Designing an antibody Fv against a putative pre-16S rRNA nuclease

The target is a putative pre-16S rRNA nuclease from Eubacteriales, or possibly one domain of it. The binding site spans two helices and the adjoining loops, and mixes charged side chains with nonpolar patches.

Target sequence: MRMMAVDYGDVRTGVAFCDVREMLATAYDTVEERYAPKLAEKLAALAKAEKAEQIVVGLPRNMDGSYGYRCDACRRLGDLLSELTGLPVVYQDERLTTVLAYDLLSAGNVHGKKSKKQVDAVSASVILQSYLDSHR

Starting heavy-chain and light-chain variable domains: VH: EVQLQQSGAELVRPGALVKLSCKASGFTFTDYIIHWVKQRPEQGLEWIGRIVPRIGVGIYDPKFQGKASITADTSSNTAYLQLSSLTSEDTAVYYCARAKSPSDPLVLAYWGQGTSVTVSS VL: DIQMTQSPASLSVSVGETVTITCRASENINNYLAWYQQKQGKSPQLLVYAASKLADGVPSRFSGSGSGTQYSLKINSLQSEDFGNYYCQHGKPFTPITFGGGTKLEIK

The two are predicted to dock like this:
């Protein structure tokens, strides 16, 4: 099943895909959009263009397992994406994904402005890979 | 109780324009998709399109592009279907229907009573 | 455009019989299939969604099955209130929704 994962951010939203074999999540890019309805339209168009069959939305959870205040915003984005695309939308815990993304990029010696954009896309791939690994 | 109350029957001339209404109650209007479906006599059901009321985006069957316009007014909890350049082919009953849930947006769980449109010369 | 071929077009049966209505999609619709009942002069009513899930309040004598391109609605022990028209509908993402041509279920 080809899946699209999103790491919803106020300014930049990270995007990643996996192929139909569900083996490896690959960072795609970021979408810069502050207005959630327009963001949803852009992501829906991307899901259509890339022939996604499911959407994975990261949920920001605290280390104690409680949900962060952005969980409602992520769920609303997921609802819009389901309504616009007709695709099933699932949610994945994203605790510490940004820290892990920075660690991965630092090992690859990537810093600065490009690093922030790459971190957002890599964070989405970590979300998707975590989902794939837990649903094998 | 989920209800979709549709406007009354229409008798119109060819070339005219008609706007049908679908007033929702018993649920949060902005949380659900509203679909529109056409049923001609002796023909089955034909999907026209849907509206996402929270953001005002309509999605249409290509066959109805330019014929149909689907809108929503969130202040009155009402969805609308506008049909333009009417011909005898547009003579039908028109239904509005609410999606089952945000996660089942393409399943038509609750239906209005239908509005009969007759196009006669 | 996904074509839904529904059969039979009509069926004459007695109360208490078991009937099966079939629906074939022109391509794989990944269980994005619903069934509706429409009685004369009434609006359609949802019976089954996601190929096999019963809608709320639908009697257990109704069941949906199938996958890929082939789907069926089965009515066990037909009741007098079950006569009317039946429609299948695909809801595959990114394609226009289409309905089958319908099956008229009549009392013998």
């Amino acid at each position: 099943m080809r899946m699209m994962a999103v790491d919803y951010g106020d300014v930049r939203t990270g995007v990643a895909f996996c192929d139909v074999r569900e083996m490896l999540a690959t960072a795609y890019d970021t979408v810069e959009e502050r207005y959630a309805p327009k963001l949803a339209e852009k992501l829906a168009a991307l899901a259509k263009a890339e022939k996604a069959e499911q959407i994975v939305v990261g949920l920001p959870r605290n280390m104690d397992g409680s949900y962060g205040y952005r969980c409602d915003a992520c769920r609303r984005l997921g609802d819009l994406l389901s309504e616009l695309t007709g695709l099933p939308v699932v949610y994945q815990d994203e605790r510490l994904t940004t820290v892990l993304a920075y660690d991965l990029l630092s090992a690859g010696n990537v810093h600065g402005k490009k690093s922030k954009k790459q971190v957002d896309a890599v964070s989405a791939s970590v979300i998707l890979q975590s989902y794939l690994d837990s649903h094998r | 109780e989920v209800q979709l109350q549709q406007s009354g029957a229409e008798l119109v001339r060819p070339g005219a324009l008609v706007k049908l209404s679908c007033k929702a109650s018993g649920f949060t209007f902005t949380d659900y998709i509203i679909h529109w479906v056409k049923q001609r006599p002796e023909q089955g059901l034909e999907w026209i399109g849907r509206i996402v009321p929270r953001i005002g985006v309509g999605i249409y069957d290509p066959k109805f592009q330019g014929k149909a316009s689907i809108t929503a007014d969130t202040s009155s909890n009402t969805a609308y279907l506008q049909l333009s350049s009417l011909t005898s082919e547009d003579t039908a009953v028109y239904y509005c229907a609410r999606a089952k849930s945000p996660s089942d947006p393409l399943v038509l769980a609750y239906w209005g009573q239908g509005t009969s449109v007759t196009v006669s010369s | 455009d996904i074509q839904m071929t529904q059969s039979p077009a009509s069926l004459s049966v007695s109360v208490g019989e078991t009937v099966t209505i079939t629906c074939r999609a022109s391509e794989n619709i990944n269980n994005y299939l619903a069934w509706y009942q429409q009685k004369q002069g009434k609006s359609p009513q949802l019976l089954v969604y996601a190929a096999s899930k019963l809608a709320d309040g639908v009697p257990s004598r109704f069941s949906g099955s199938g996958s890929g391109t082939q789907y069926s609605l089965k009515i066990n022990s037909l009741q007098s209130e079950d006569f009317g028209n039946y429609y299948c509908q695909h809801g595959k993402p990114f394609t226009p929704i289409t309905f089958g041509g319908g099956t008229k279920l009549e009392i013998k």

Numbering is sequential along each chain and follows no antibody scheme. All structures and outcomes here are computed predictions, and none has been checked by experiment.

At the start, heavy-chain CDR-H2 lies against the helix carrying target L80, E83 and L84, with heavy-chain R50 hydrogen bonding to the backbone of the last two. CDR-H3 reaches target D79, S82, E83 and G86. Light-chain P93 meets target G86 and L87, while light-chain F94 rests against target A47, K48, T85 and L87.

1. Heavy-chain V57F + light-chain S52D leaves the Fv a stronger predicted binder than the starting design. Heavy-chain V57 sits against target E41 and L84, whereas the bulkier phenylalanine only grazes E83, and the pose shifts. Heavy-chain V52, R54 and I55 all gain contact with target D79, R54 through a salt bridge. In exchange, heavy-chain I33 loses its packing against target E83, R50 its bond to L84, and I55 its contact with P37. Light-chain position 52 has no lasting contact in either form. The new grip on D79 may explain the gain, though neither substitution can be credited alone. Both are carried forward.

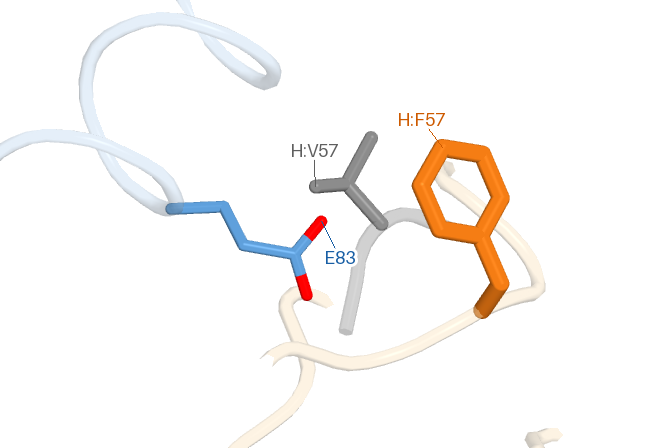
Heavy-chain V57F near target E83, with the old binder laid onto the new pose, the old side chain gray, the new one orange and target residues blue. The close-ups each come from a single predicted structure, whose polar contacts are dashed; some don't hold up in repeat predictions, and the text doesn't count them.

2. One would expect heavy-chain I33A to bind much more weakly than the best design so far. This CDR-H1 isoleucine only brushes target S82, yet with alanine no reliable complex is predicted. Its bulk may support the neighbouring binding loops, a role that target contacts would not reveal.

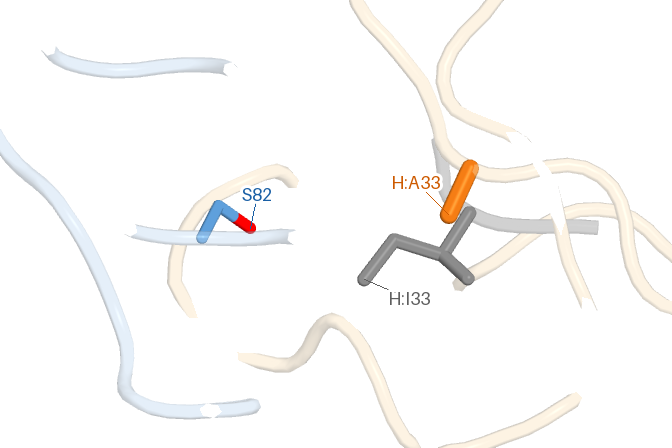
Heavy-chain I33A beside target S82.

3. With heavy-chain I55V + F57W, predicted binding deteriorates sharply, and the Fv has no dependable placement. Heavy-chain I55 normally covers target D79, L80 and E83, and valine offers less nonpolar surface for that job. Tryptophan enlarges the ring at heavy-chain 57, where phenylalanine just reaches target E83. Either could be responsible.

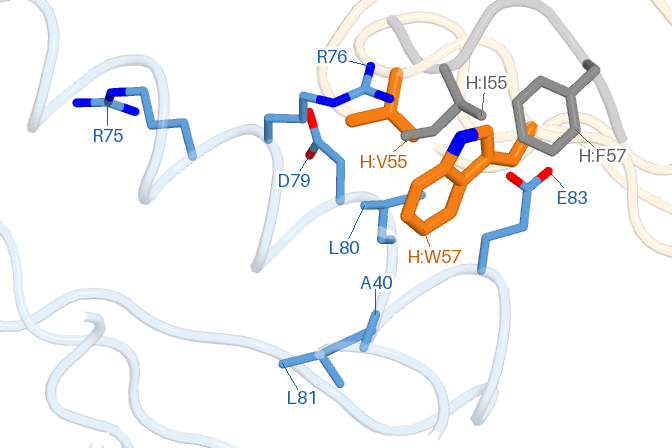
Heavy-chain I55V + F57W laid onto the earlier design's pose, near target residues including D79, L80 and E83.

4. Heavy-chain R50L + L106F makes the Fv a far weaker predicted binder, with no trustworthy pose. A leucine side chain cannot donate the hydrogen bond that heavy-chain R50 gives to the backbone of target E83. In CDR-H3, phenylalanine may be too large where L106 fits against target G86. The two effects cannot be separated.

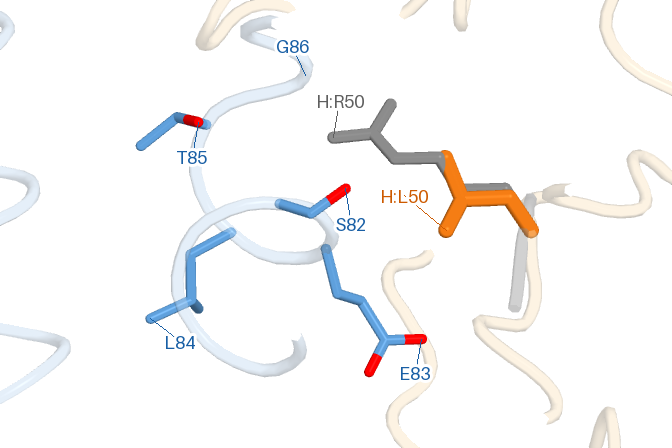
Heavy-chain R50L laid onto the earlier design's pose, beside target S82 through G86.

5. The heavy-chain A109G + light-chain N31K mutant is expected to bind more tightly than the best design so far. Neither position, in CDR-H3 and CDR-L1 respectively, touches the target consistently before or after, so contacts do not explain the gain. Glycine allows more backbone freedom and lysine adds positive charge, either of which might act indirectly. Both are kept.

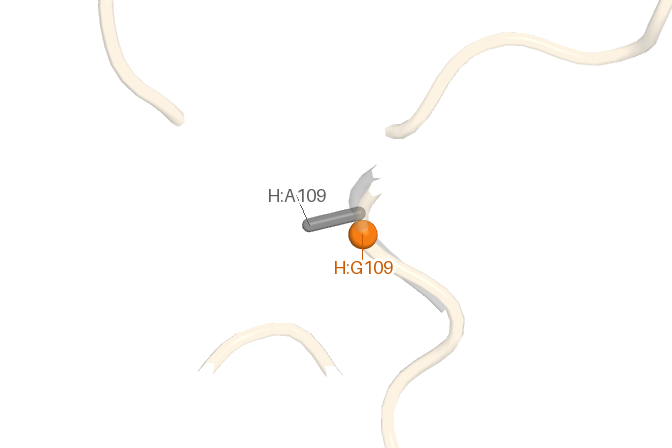
Heavy-chain A109G, with no target residue close enough to be drawn.

6. With heavy-chain D104H, predicted binding improves over the best design so far. Neither aspartate nor histidine makes a stable target contact from this CDR-H3 position. Removing a negative charge might suit a site containing target D79 and E83, but that is an inference. H104 is carried forward.

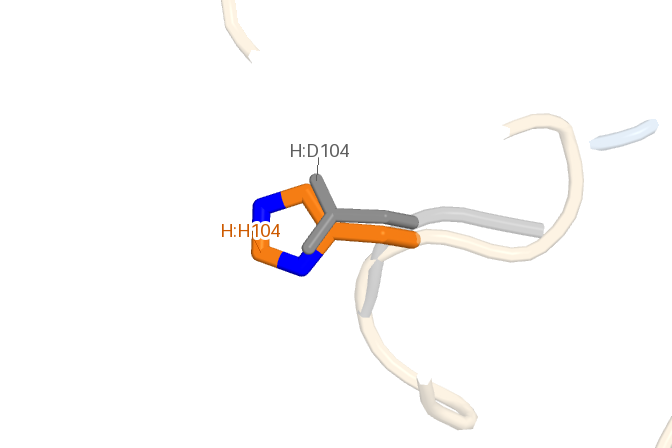
Heavy-chain D104H, with no target residue near enough to appear.

7. Heavy-chain I51V + R54K leaves a much weaker binder in the prediction. Heavy-chain 51 skims target E83 with either residue. Heavy-chain R54 both lies against target D79 and forms a salt bridge with it, while lysine hardly reaches it. Heavy-chain P105 also loses contact with target L87. Arginine's longer reach and broad guanidinium group probably matter here beyond charge alone, although I51V may share the blame.

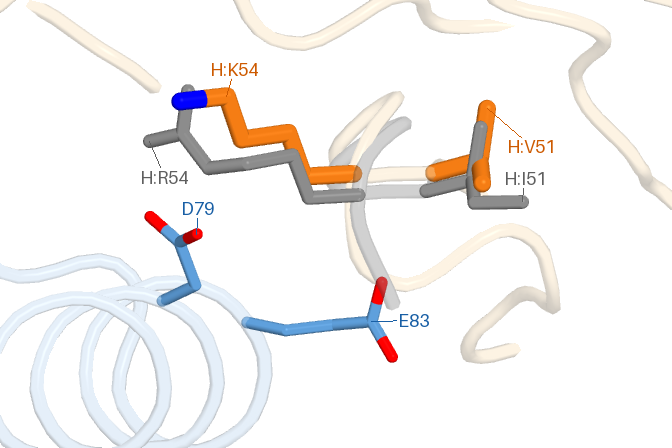
Heavy-chain R54K + I51V with target D79 and E83.

8. One would expect heavy-chain F57R + light-chain P93V to bind far more weakly than the best design so far, and no convincing pose emerges. The first swaps a ring at the edge of target E83 for a flexible cation. The second removes a proline that rests on target L87 and may hold CDR-L3 in shape. The loss could come from either chain.

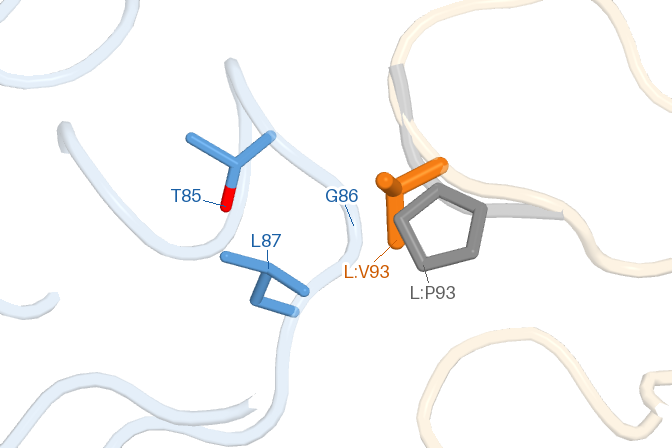
Light-chain P93V laid onto the earlier design's pose, beside target T85, G86 and L87.

9. With heavy-chain R50K, modelled binding declines relative to the best design so far. Lysine keeps the hydrogen bond to the backbone of target E83 and even adds packing against that residue, so no lost contact explains the drop. Arginine may offer better bonding geometry or fill the space more completely.

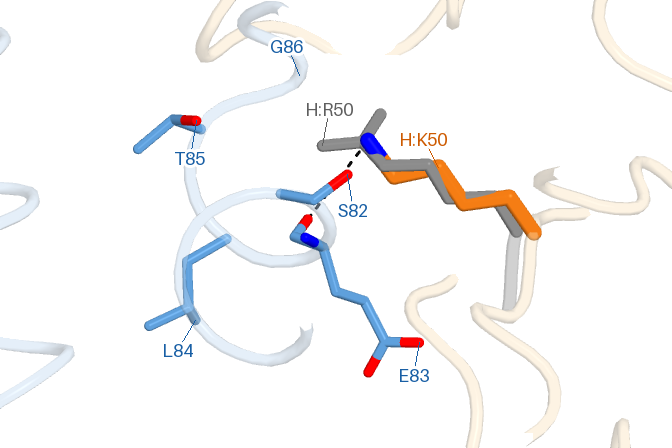
Heavy-chain R50K beside target S82 through G86.

10. Heavy-chain G58A + I59V yields a much weaker predicted binder. Heavy-chain 58 remains at the fringe of target E83. V59 keeps the isoleucine's contact with target E83 and adds a hydrogen bond to it from its own backbone. These contacts do not account for the loss, but CDR-H2 may need a backbone shape that favors glycine at 58.

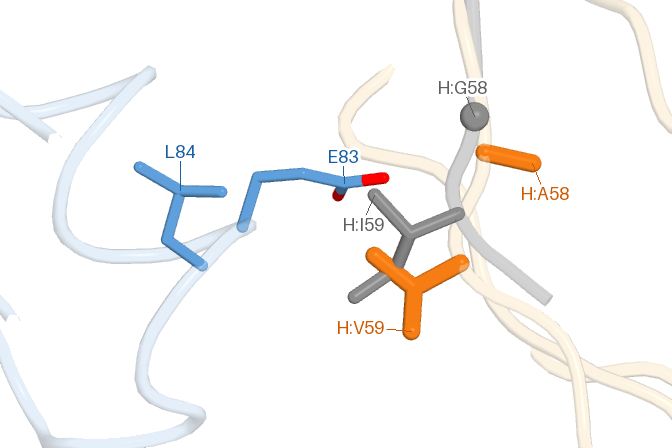
Heavy-chain I59V + G58A with target E83 and L84.

11. Heavy-chain I51L + G58T is expected to bind far less tightly than the best design so far. Both positions still only graze target E83, but their neighbours rearrange around it. Heavy-chain R50 gains a salt bridge and packing there, and F57 gains packing, while V52 loses its backbone hydrogen bond and I55 its packing. The exchange appears unfavorable. Both mutants lacking heavy-chain G58 fare badly, though each carries another substitution.

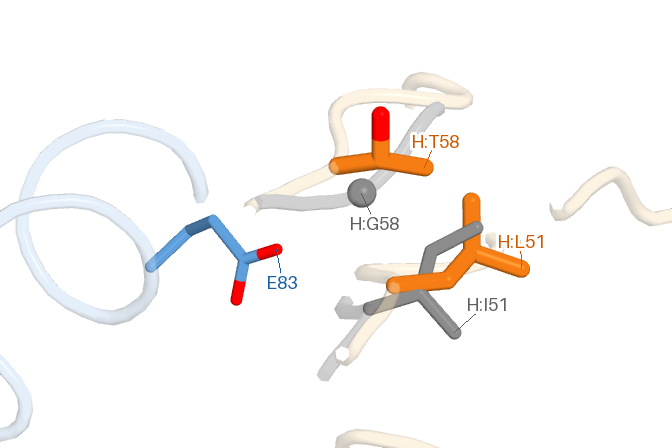
Heavy-chain I51L + G58T with target E83.

12. With heavy-chain R50G + I55W, predicted binding falls steeply and the pose becomes unreliable. Glycine removes the side chain that bonds to the backbone of target E83. Tryptophan may crowd the surface of target D79, L80 and E83 that isoleucine covers. Either change could be enough.

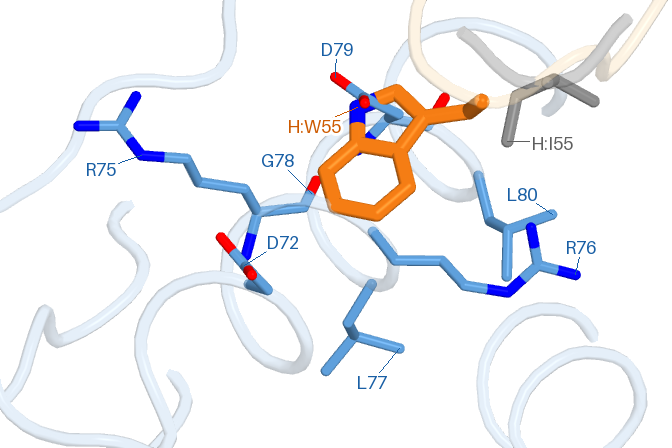
Heavy-chain I55W laid onto the earlier design's pose, near target residues including R76, D79 and L80.

13. Heavy-chain F57L + light-chain F94Y leaves the Fv a far weaker predicted binder. The tyrosine retains the phenylalanine's contacts with target A47, K48, T85 and L87, including the backbone-to-backbone bond with T85, and adds hydrogen bonds to the backbone of target A47 and A52. The backbones of heavy-chain L57 and G58 also gain bonds to target E83. The contacts do not explain the decline, though burying a hydroxyl can cost more than its new bonds repay.

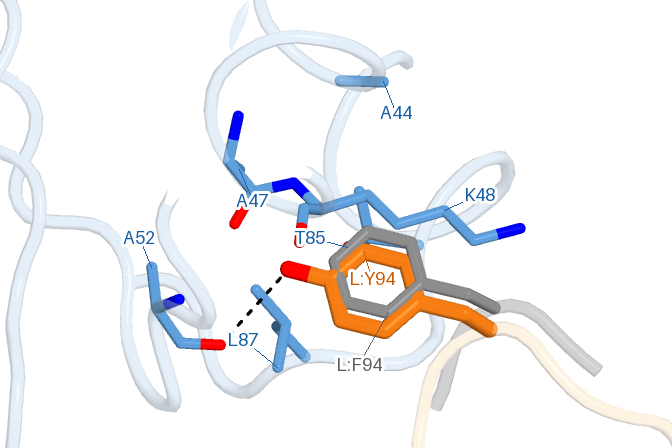
Light-chain F94Y among target A44, A47, K48, A52, T85 and L87.

14. One would expect heavy-chain F57K + light-chain F94Y to bind much more weakly than the best design so far. The lysine forms a salt bridge with target E41 and lies against L84, and the pose shifts. Heavy-chain I33 regains target E83, R50 regains L84, and R54 meets L80. However, heavy-chain V52 and R54 lose their packing against target D79, and V52 its bond to E83. Light-chain Y94 again bonds to target A47 and A52, but loses its hold on T85 and its packing against A47. This partial return to the starting arrangement may explain the loss. Since both F94Y mutants also replace heavy-chain F57, tyrosine's own effect remains uncertain.

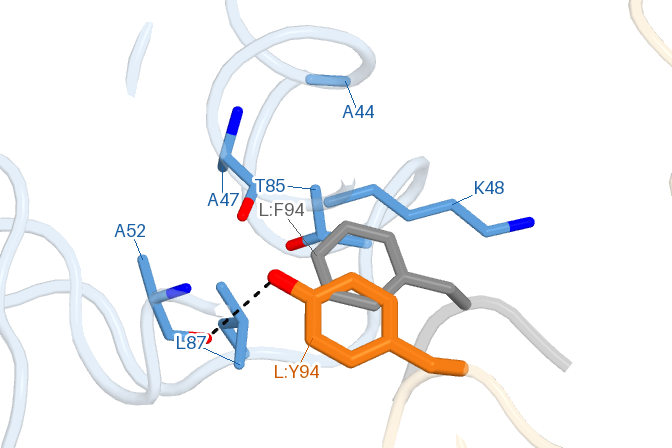
Light-chain F94Y with target A47, K48, A52, T85, L87 and nearby A44.

The best design overall is mutant 6, carrying heavy-chain V57F + D104H + A109G and light-chain N31K + S52D. It is predicted to bind far better than the start, with a confidently modelled interface.

Final sequences: VH: EVQLQQSGAELVRPGALVKLSCKASGFTFTDYIIHWVKQRPEQGLEWIGRIVPRIGFGIYDPKFQGKASITADTSSNTAYLQLSSLTSEDTAVYYCARAKSPSHPLVLGYWGQGTSVTVSS VL: DIQMTQSPASLSVSVGETVTITCRASENINKYLAWYQQKQGKSPQLLVYAADKLADGVPSRFSGSGSGTQYSLKINSLQSEDFGNYYCQHGKPFTPITFGGGTKLEIK

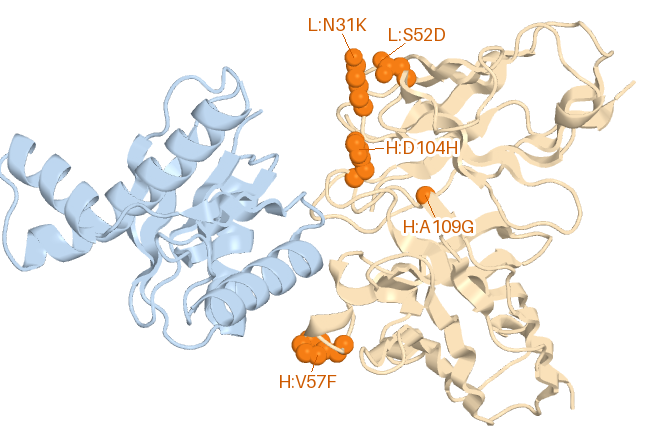
The whole final complex, with the target pale blue, the binder pale orange and side chains that differ from the start as orange spheres.

Against this target, the predictions favor a CDR-H2 fitted closely to the helix bearing D79 and E83. That means arginine at heavy-chain 50 for the backbone of target E83, arginine at heavy-chain 54 for target D79, and branched nonpolar side chains at heavy-chain V52, I55 and I59. Beside them, heavy-chain P105 and L106 and light-chain P93 cover the target's G86 to P88 loop, while the ring of light-chain F94 spans target A47, K48, T85 and L87.

The predictions also favor keeping heavy-chain I33 and H104 despite their scant contact and, on the weaker evidence of paired substitutions, heavy-chain I51, F57 and G58. They argue against trimming heavy-chain I33, exchanging the interface arginines for lysine, or resizing heavy-chain I55, although only I33A and R50K are tested alone. An added hydrogen bond or salt bridge is no assurance of better predicted binding, especially when it comes with a looser fit around target D79 and E83.